Substitutions in a minibinder for a bacterial hydrolase

The starting design is an 89-residue minibinder that lays six strands against a largely helical patch of its target, a hydrolase from Pseudomonadota.

Starting design: SEKKEYKKAETVPFEDNDGEKHTVDLKYKIVDMVATAENILKDADGNVVGTEKIYLEIYDNGLVDFEEEIYDANGKLIDSIVIAASDQQ

Target, possibly one domain of the enzyme: MVSVSSRWEHCADGTALEYFERSAGRTAPYQGVILIASALGVPARFYRAYASFMATKGFTVLSFHYRGIGLSGQQADPGLIRLAHWGSQDLDTMIGKATKIAGSSPVYLVGHSIGGQLVGLAKRAAQLSAVIFVGASFPYWSRGPLAYRLKLLSFYYCLVPIIGRLRDPFPARALGLSNADMPSRLLRDWAEWASQKEYLLSPRFHLNAKQAYSELCLPALAFEFADDHIAPQAATQKLYDSYPSLHIEVRRKPAGKPVIGHMGFFRESAGRPFWEEQLAWMANKEPVFASHSY

A model of the two together, with the target as the first chain:
């Protein structure tokens, strides 16, 4: 039987995060912790079928809400919530929690969409045993389809300024961009990142994270879906290029039935074969070591 | 009482990841809670690469009417999205 509990964890800056822990008693050999880093504005409940499945396989599965999503960060001034804090504070804190729960067992991060972008901002990312990317990309407008390029440009230069004059919170749910509305500052930060060639790593943002991204050396598995128009191959490659020391095995899946898209990996009817593929990879992955020929 | 109109027209130059220069001509208008836009992407020679048209209306209850149409260089519609507030209730 899979049990679910909701709890609170505090970041170094004092922000309280709502998180959810799923596990299936001690009837199976313990496999460690899977931490889910969600997509932009996606509530933790979206991942529950995936999390319950992995719990039946012997994992503790953690999911959480970044600040500004659900109940997380409700005491904080919403004008002070920034998107970079999702990596440097929220994800970092949850990696620490995952490591504490795992003890000597492995910790795996599943980075969905923006969740894969944020990994290098988390100081504790080096404590992970592996990273699994699902539809994770850096926007790469210049080499994507024309529709992708125009949508990205117009989002930053048109929609964000227009909506900023008309309404806060940003109507992300009504626009089909996420399952939740969120503070408009987060979407403005995202749009500013997406306007830059190096995305969040642009020196313009003063995050000073390039070295940490470049030094992260872990095995990684990446799922890409041909019917995912949010994360086309040029954009996923740009994300991989930002983590040059990850040992990434890429699994490219053709378009077909059922349609997967950006979100379908986590739906049980469509996603189950990929969850089993992930399990097989995690059981058989090779250790990754710094290479020294001397 | 007259409704106030906000208009913006701007040409934004940018350089893509390969160093190729582009411009986007941005044009949008806001009247009350309704916005329309027409955005034109051009290459370094000023040739139209694509066009985007947007309609957005935001209602007091947080629902939207949103339409987005994207056309290629030949004026062919290659993508569209329609979100109707009536479908969100």
């Amino acid at each position: 039987m899979v049990s679910v509990s909701s709890r609170w964890e505090h970041c170094a800056d004092g922000t309280a995060l709502e998180y959810f822990e799923r596990s299936a008693g001690r009837t199976a050999p313990y496999q460690g912790v899977i931490l889910i880093a969600s997509a932009l504005g996606v509530p933790a409940r979206f991942y529950r079928a995936y999390a319950s499945f992995m719990a039946t396989k012997g994992f503790t599965v953690l999911s959480f809400h970044y600040r500004g999503i659900g109940l997380s960060g409700q005491q904080a001034d919403p004008g002070l919530i920034r998107l970079a804090h999702w990596g440097s504070q929220d994800l970092d804190t949850m990696i620490g929690k995952a490591t504490k729960i795992a003890g000597s067992s492995p910790v795996y991060l599943v980075g969905h969409s923006i969740g894969g972008q944020l990994v290098g901002l988390a100081k504790r990312a080096a404590q992970l045993s592996a990273v699994i990317f699902v539809g994770a990309s850096f926007p790469y407008w210049s080499r994507g389809p024309l529709a992708y390029r125009l949508k990205l440009l117009s989002f930053y230069y048109c929609l964000v300024p227009i909506i900023g004059r008309l309404r806060d919170p940003f109507p992300a749910r009504a626009l089909g961009l996420s399952n939740a509305d969120m503070p408009s500052r987060l979407l403005r930060d995202w749009a500013e990142w997406a306007s830059q060639k190096e995305y969040l790593l642009s020196p313009r943002f003063h995050l000073n994270a390039k070295q940490a991204y470049s030094e992260l050396c872990l095995p990684a598995l990446a799922f890409e879906f041909a019917d995912d128009h949010i994360a086309p191959q040029a954009a996923t490659q740009k994300l991989y290029d930002s983590y040059p020391s990850l040992h990434i095995e890429v699994r490219r899946k053709p378009a077909g039935k059922p349609v997967i898209g950006h979100m379908g990996f986590f739906r049980e009817s469509a996603g189950r074969p990929f969850w089993e593929e992930q399990l097989a990879w995690m059981a058989n992955k090779e250790p990754v070591f710094a290479s020294h020929s001397y | 009482s007259e409704k106030k109109e906000y208009k913006k027209a701007e040409t934004v130059p940018f350089e893509d990841n390969d160093g190729e220069k582009h411009t986007v001509d941005l044009k949008y208008k806001i009247v009350d809670m309704v916005a329309t836009a027409e955005n034109i992407l051009k290459d370094a020679d000023g040739n139209v690469v694509g066009t985007e048209k947007i309609y957005l209306e935001i209602y007091d209850n947080g629902l939207v009417d949103f339409e987005e149409e994207i056309y290629d260089a030949n004026g062919k519609l290659i993508d569209s999205i329609v979100i109707a507030a009536s479908d969100q209730q």

Nonpolar binder side chains cover a greasy stretch that includes the target's Leu159, Ile162, Ile163 and Leu166. The binder's first strand and the following loop reach target Trp141, while binder Asp79 pairs with target Lys151. All structures and binding effects here are computed predictions, not measurements.

Q: What does F14W, in strand 1, do to the starting design?

A: Predicted binding is essentially unchanged, so the start remains the running best. Tryptophan rests on the target's Trp141 and Leu153, as phenylalanine does, and its larger ring finds no new partner. Elsewhere, binder Ile58 reaches target Ile163, while binder His22 leaves target Trp141.

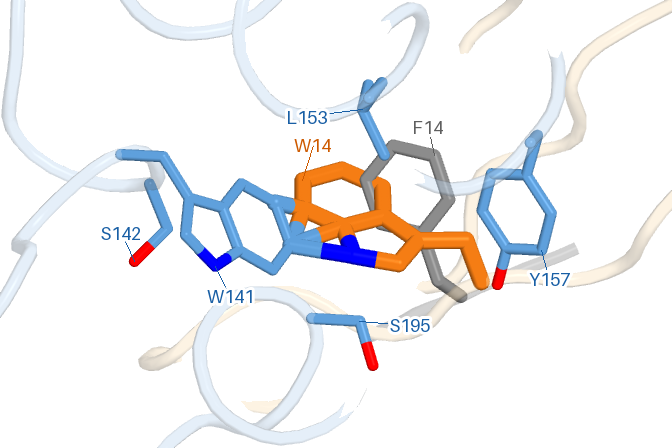
F14W near target Trp141 and Leu153, with the old side chain gray, the new one orange and target residues blue. The close-ups each come from a single predicted structure, whose polar contacts are dashed; the discussion ignores those that don't recur across predictions.

Q: How does D16E+E52K, in strands 1 and 4, compare?

A: Computed binding goes down sharply. Beforehand, binder Asp16 lies against target Trp141 and Ser142, and binder Glu52 hydrogen-bonds to target Ser154. The variant cannot be placed reliably, so its contacts are unknown. A new positive charge near target Lys151 may be repelled, but this trial cannot separate the substitutions.

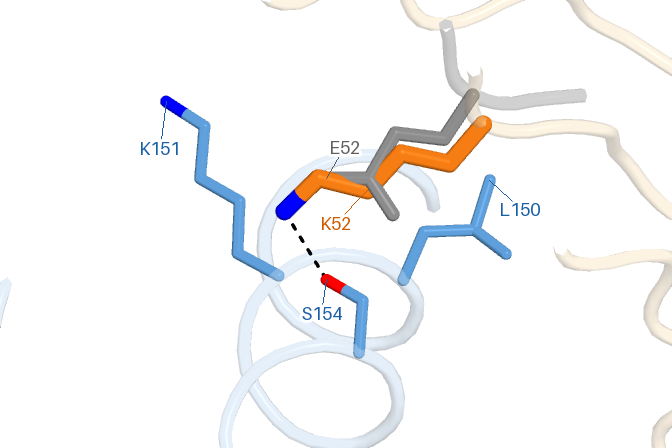
E52K with target Leu150, Lys151 and Ser154.

Q: What follows from L56P in strand 4?

A: Predicted binding is weaker. Leucine sits against target Ile163, whereas proline only grazes target Ile162, and binder Gln88 loses its hydrogen bond to the target backbone. Proline also lacks the amide hydrogen used in strand pairing, so it may disturb the sheet.

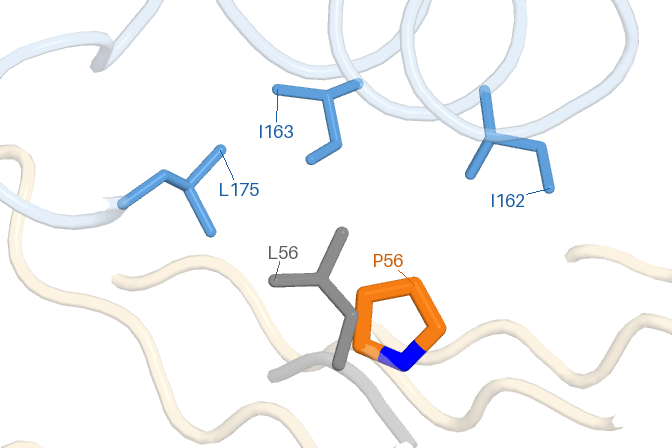
L56P with target Ile162, Ile163 and Leu175.

Q: How does the design fare with I70R in strand 5?

A: Computed binding goes down. Arginine keeps isoleucine's target neighbors, Ala147, Leu150 and Lys151, but that lysine loses its salt bridge to binder Asp79 and its contact with binder Glu68. A positive side chain probably suits this spot less well than a nonpolar one.

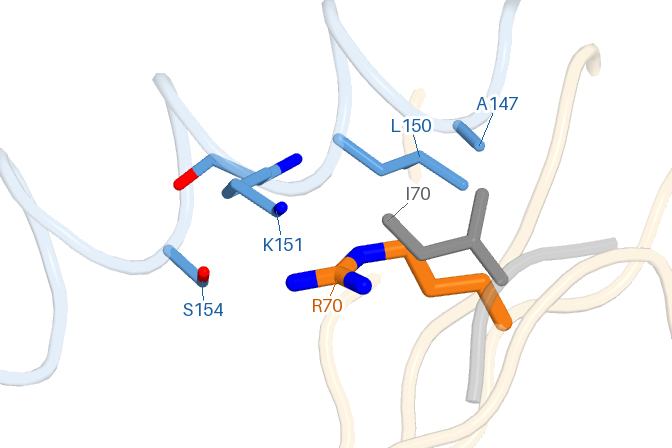
I70R beside target Ala147, Leu150 and Lys151.

Q: What happens with E52Q+I70Y+I78R, across strands 4 to 6?

A: Predicted binding is much weaker. In the running best, binder Glu52 bonds to target Ser154, while binder Ile70 and Ile78 cover the target helix around Leu146 to Lys151. No dependable arrangement emerges for the variant. Lost negative charge, added bulk or added positive charge could each contribute.

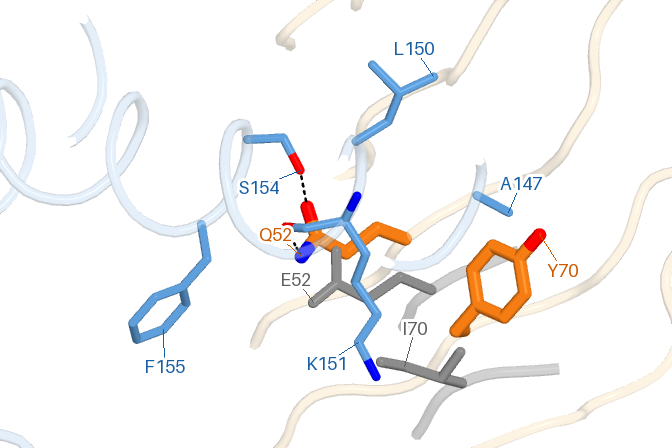
E52Q+I70Y near target Ala147, Leu150, Lys151 and Ser154.

Q: What is the effect of L26P+I70V, in strands 2 and 5?

A: Computed binding goes down, and the binder docks differently. Binder Leu26 rests on target Tyr157, but proline finds no lasting partner. Binder Val70 meets target Val259, away from isoleucine's helical site. A strand distorted by proline is a plausible cause, though the smaller valine may matter too.

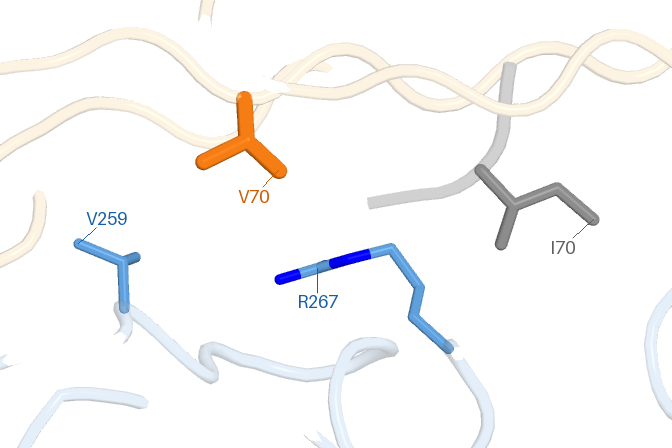
I70V with target Val259 and Arg267, the old binder overlaid on the new pose.

Q: Where does N17D+E68Q, in the first loop and strand 5, leave the design?

A: Predicted binding is stronger, and both substitutions enter the running best. Binder Asn17 touches target Tyr140 and Lys197. Aspartate keeps the tyrosine contact, hydrogen-bonds to the target's Ser142 and Trp141 backbone, and forms a salt bridge with its Lys238. Binder Gln68 only brushes target Lys151, which glutamate leans on. The loop's new polar contacts seem the likelier source of the gain, although this trial alone cannot show it.

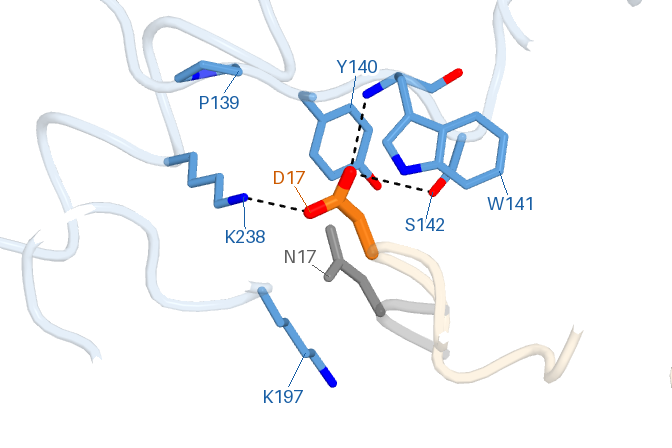
N17D among target Tyr140, Trp141, Ser142, Lys197 and Lys238.

Q: What comes of V24F+G50M+Q88F, in strand 2, strand 4 and the tail?

A: Computed binding goes up, and all three are carried forward. Binder Val24 scarcely reaches target Leu153, but phenylalanine spreads across the target's Leu150, Leu153, Ser154 and Tyr157. Binder Met50 settles on target Leu146 and Leu150, which glycine hardly meets. Binder Phe88 gives up glutamine's hold on target Ala174 without a stable replacement. Fuller coverage of the nonpolar helix face probably explains the result, with individual shares unknown.

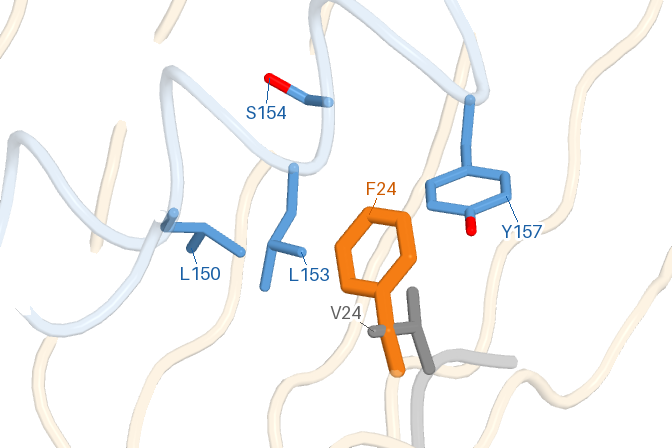
V24F against target Leu150, Leu153, Ser154 and Tyr157.

Q: How does F24D+M33F, in strand 2 and the next loop, compare with this running best?

A: Predicted binding is far weaker. Of the target residues under binder Phe24, aspartate retains only Leu153. Binder Phe33 skims target Leu166, where methionine sits snugly, and binder Phe14 loses target Trp141 and Tyr157. Trading a ring for a charge on a greasy surface is likely costly, though both substitutions shed contact.

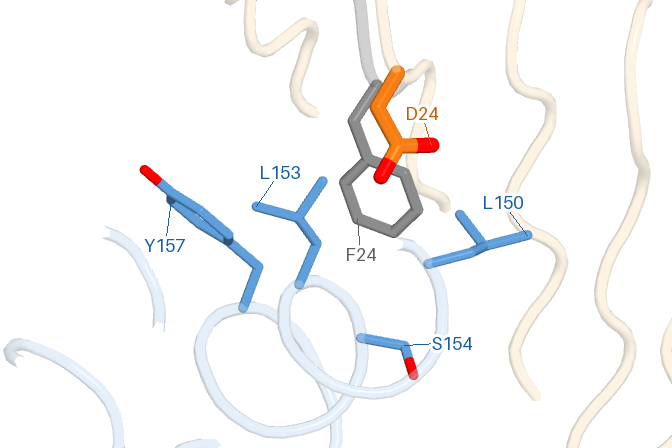
F24D with target Leu150, Leu153, Ser154 and Tyr157.

Q: What does D17P+G62S+F66H, in the first loop and strand 5, do?

A: Computed binding goes down. Binder Asp17, which now pairs with target Arg143, becomes an uncharged proline resting on target Ser142. Binder Phe66 covers target Leu159 and Leu175, while the more polar histidine just grazes the former. Binder Ser62 adds a hydrogen bond to target Arg167 that glycine lacks, apparently too little to offset the losses.

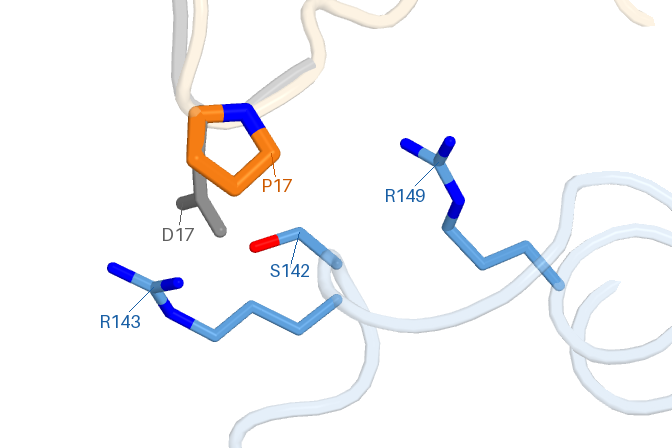
D17P near target Ser142, Arg143 and Arg149, the old binder overlaid on the new pose.

Q: What about A35Q+N39A+Q68D, in strands 3 and 5?

A: This variant's predicted binding is weaker. Binder position 35 touches target Ile162 either way. Faint contacts shift from target Ser154 and Cys158 to Leu150 at binder position 39, and narrow to target Lys151 at position 68. These small differences do not explain the decline.

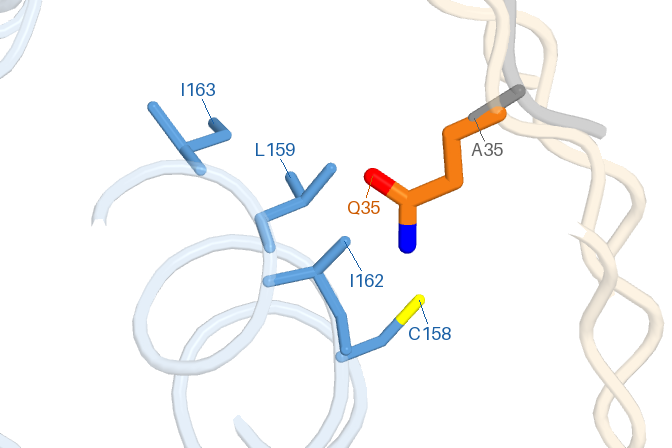
A35Q with target Cys158, Leu159, Ile162 and Ile163.

Q: How does the design respond to F14L in strand 1?

A: Predicted binding is stronger, making this the running best. Leucine keeps target Trp141 and Leu153 but lets go of Tyr157. Nearby, binder Glu15 gains contact with target Lys197, and binder Asp16 with target Trp141. The smaller side chain may let the strand settle closer. Together with the earlier tryptophan result, this suggests that a ring is unnecessary here.

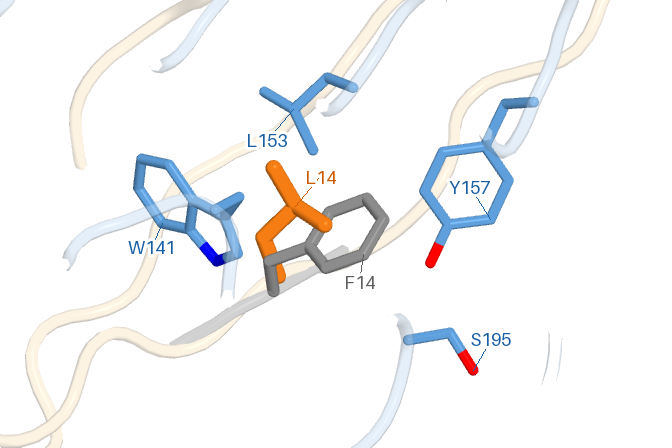
F14L beside target Trp141, Leu153 and Tyr157.

Q: What happens when Q68E restores the starting residue in strand 5?

A: Computed binding holds about level, and the running best keeps Gln68. Glutamine, by now hydrogen-bonded to target Ser154, gives way to a glutamate lying against target Lys151. Their near equivalence points to N17D as the source of the earlier paired gain, although the surrounding sequence has since changed.

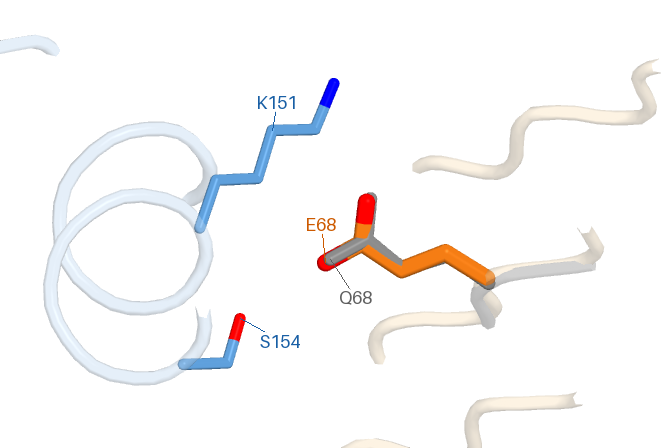
Q68E with target Lys151 and Ser154.

Q: What results from E52D+I54Q, both in strand 4?

A: Predicted binding is about the same, and neither is carried forward. The shorter acid preserves glutamate's contact with target Leu150 and hydrogen bond to target Ser154. Binder Gln54 loses isoleucine's contact with target Leu159 and only brushes the target's Ser154 and Cys158, a loss that seems tolerable in this pairing.

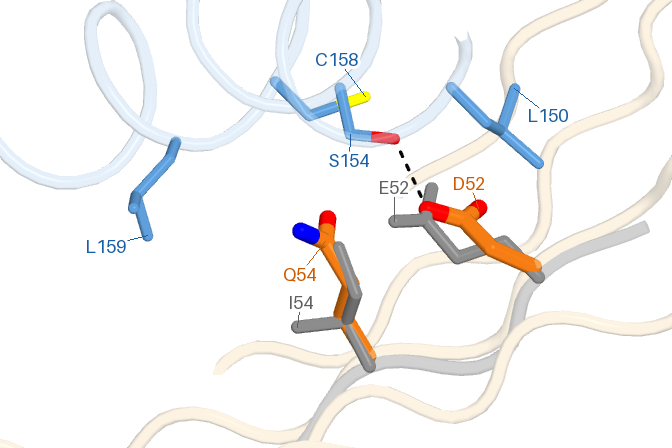
E52D+I54Q near target Leu150, Ser154, Cys158 and Leu159.

The best design overall carries F14L+N17D+V24F+G50M+E68Q+Q88F. Its predicted binding is far stronger than that of the start, and its interface is modelled with confidence.

Final design: SEKKEYKKAETVPLEDDDGEKHTFDLKYKIVDMVATAENILKDADGNVVMTEKIYLEIYDNGLVDFEQEIYDANGKLIDSIVIAASDFQ

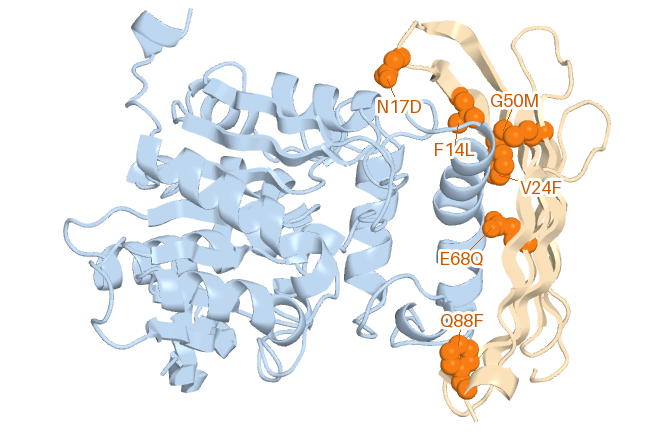
The final complex, with the target pale blue, the binder pale orange and side chains that differ from the start as orange spheres.

For this target, the predictions favor a sheet with broad nonpolar coverage of the helices. That means an aromatic ring at binder position 24 and nonpolar chains at 50 and 70, together facing the target from Leu146 to Tyr157. Binder Leu26, Leu56 and Phe66 extend the surface toward target Ile163 and Leu175, and leucine is preferred to phenylalanine at binder position 14. Several of these preferences rest on combined substitutions.

Among polar positions, the predictions favor aspartate at binder position 17, near the target loop bearing Ser142 and Arg143. They also support keeping an acid at binder position 52 for target Ser154, and binder Asp79 for target Lys151, while position 68 accepts glutamine or glutamate. They argue against proline in the contacting strands, positive charge near target Lys151, and charged or polar replacements for the binder's Phe24 and Phe66.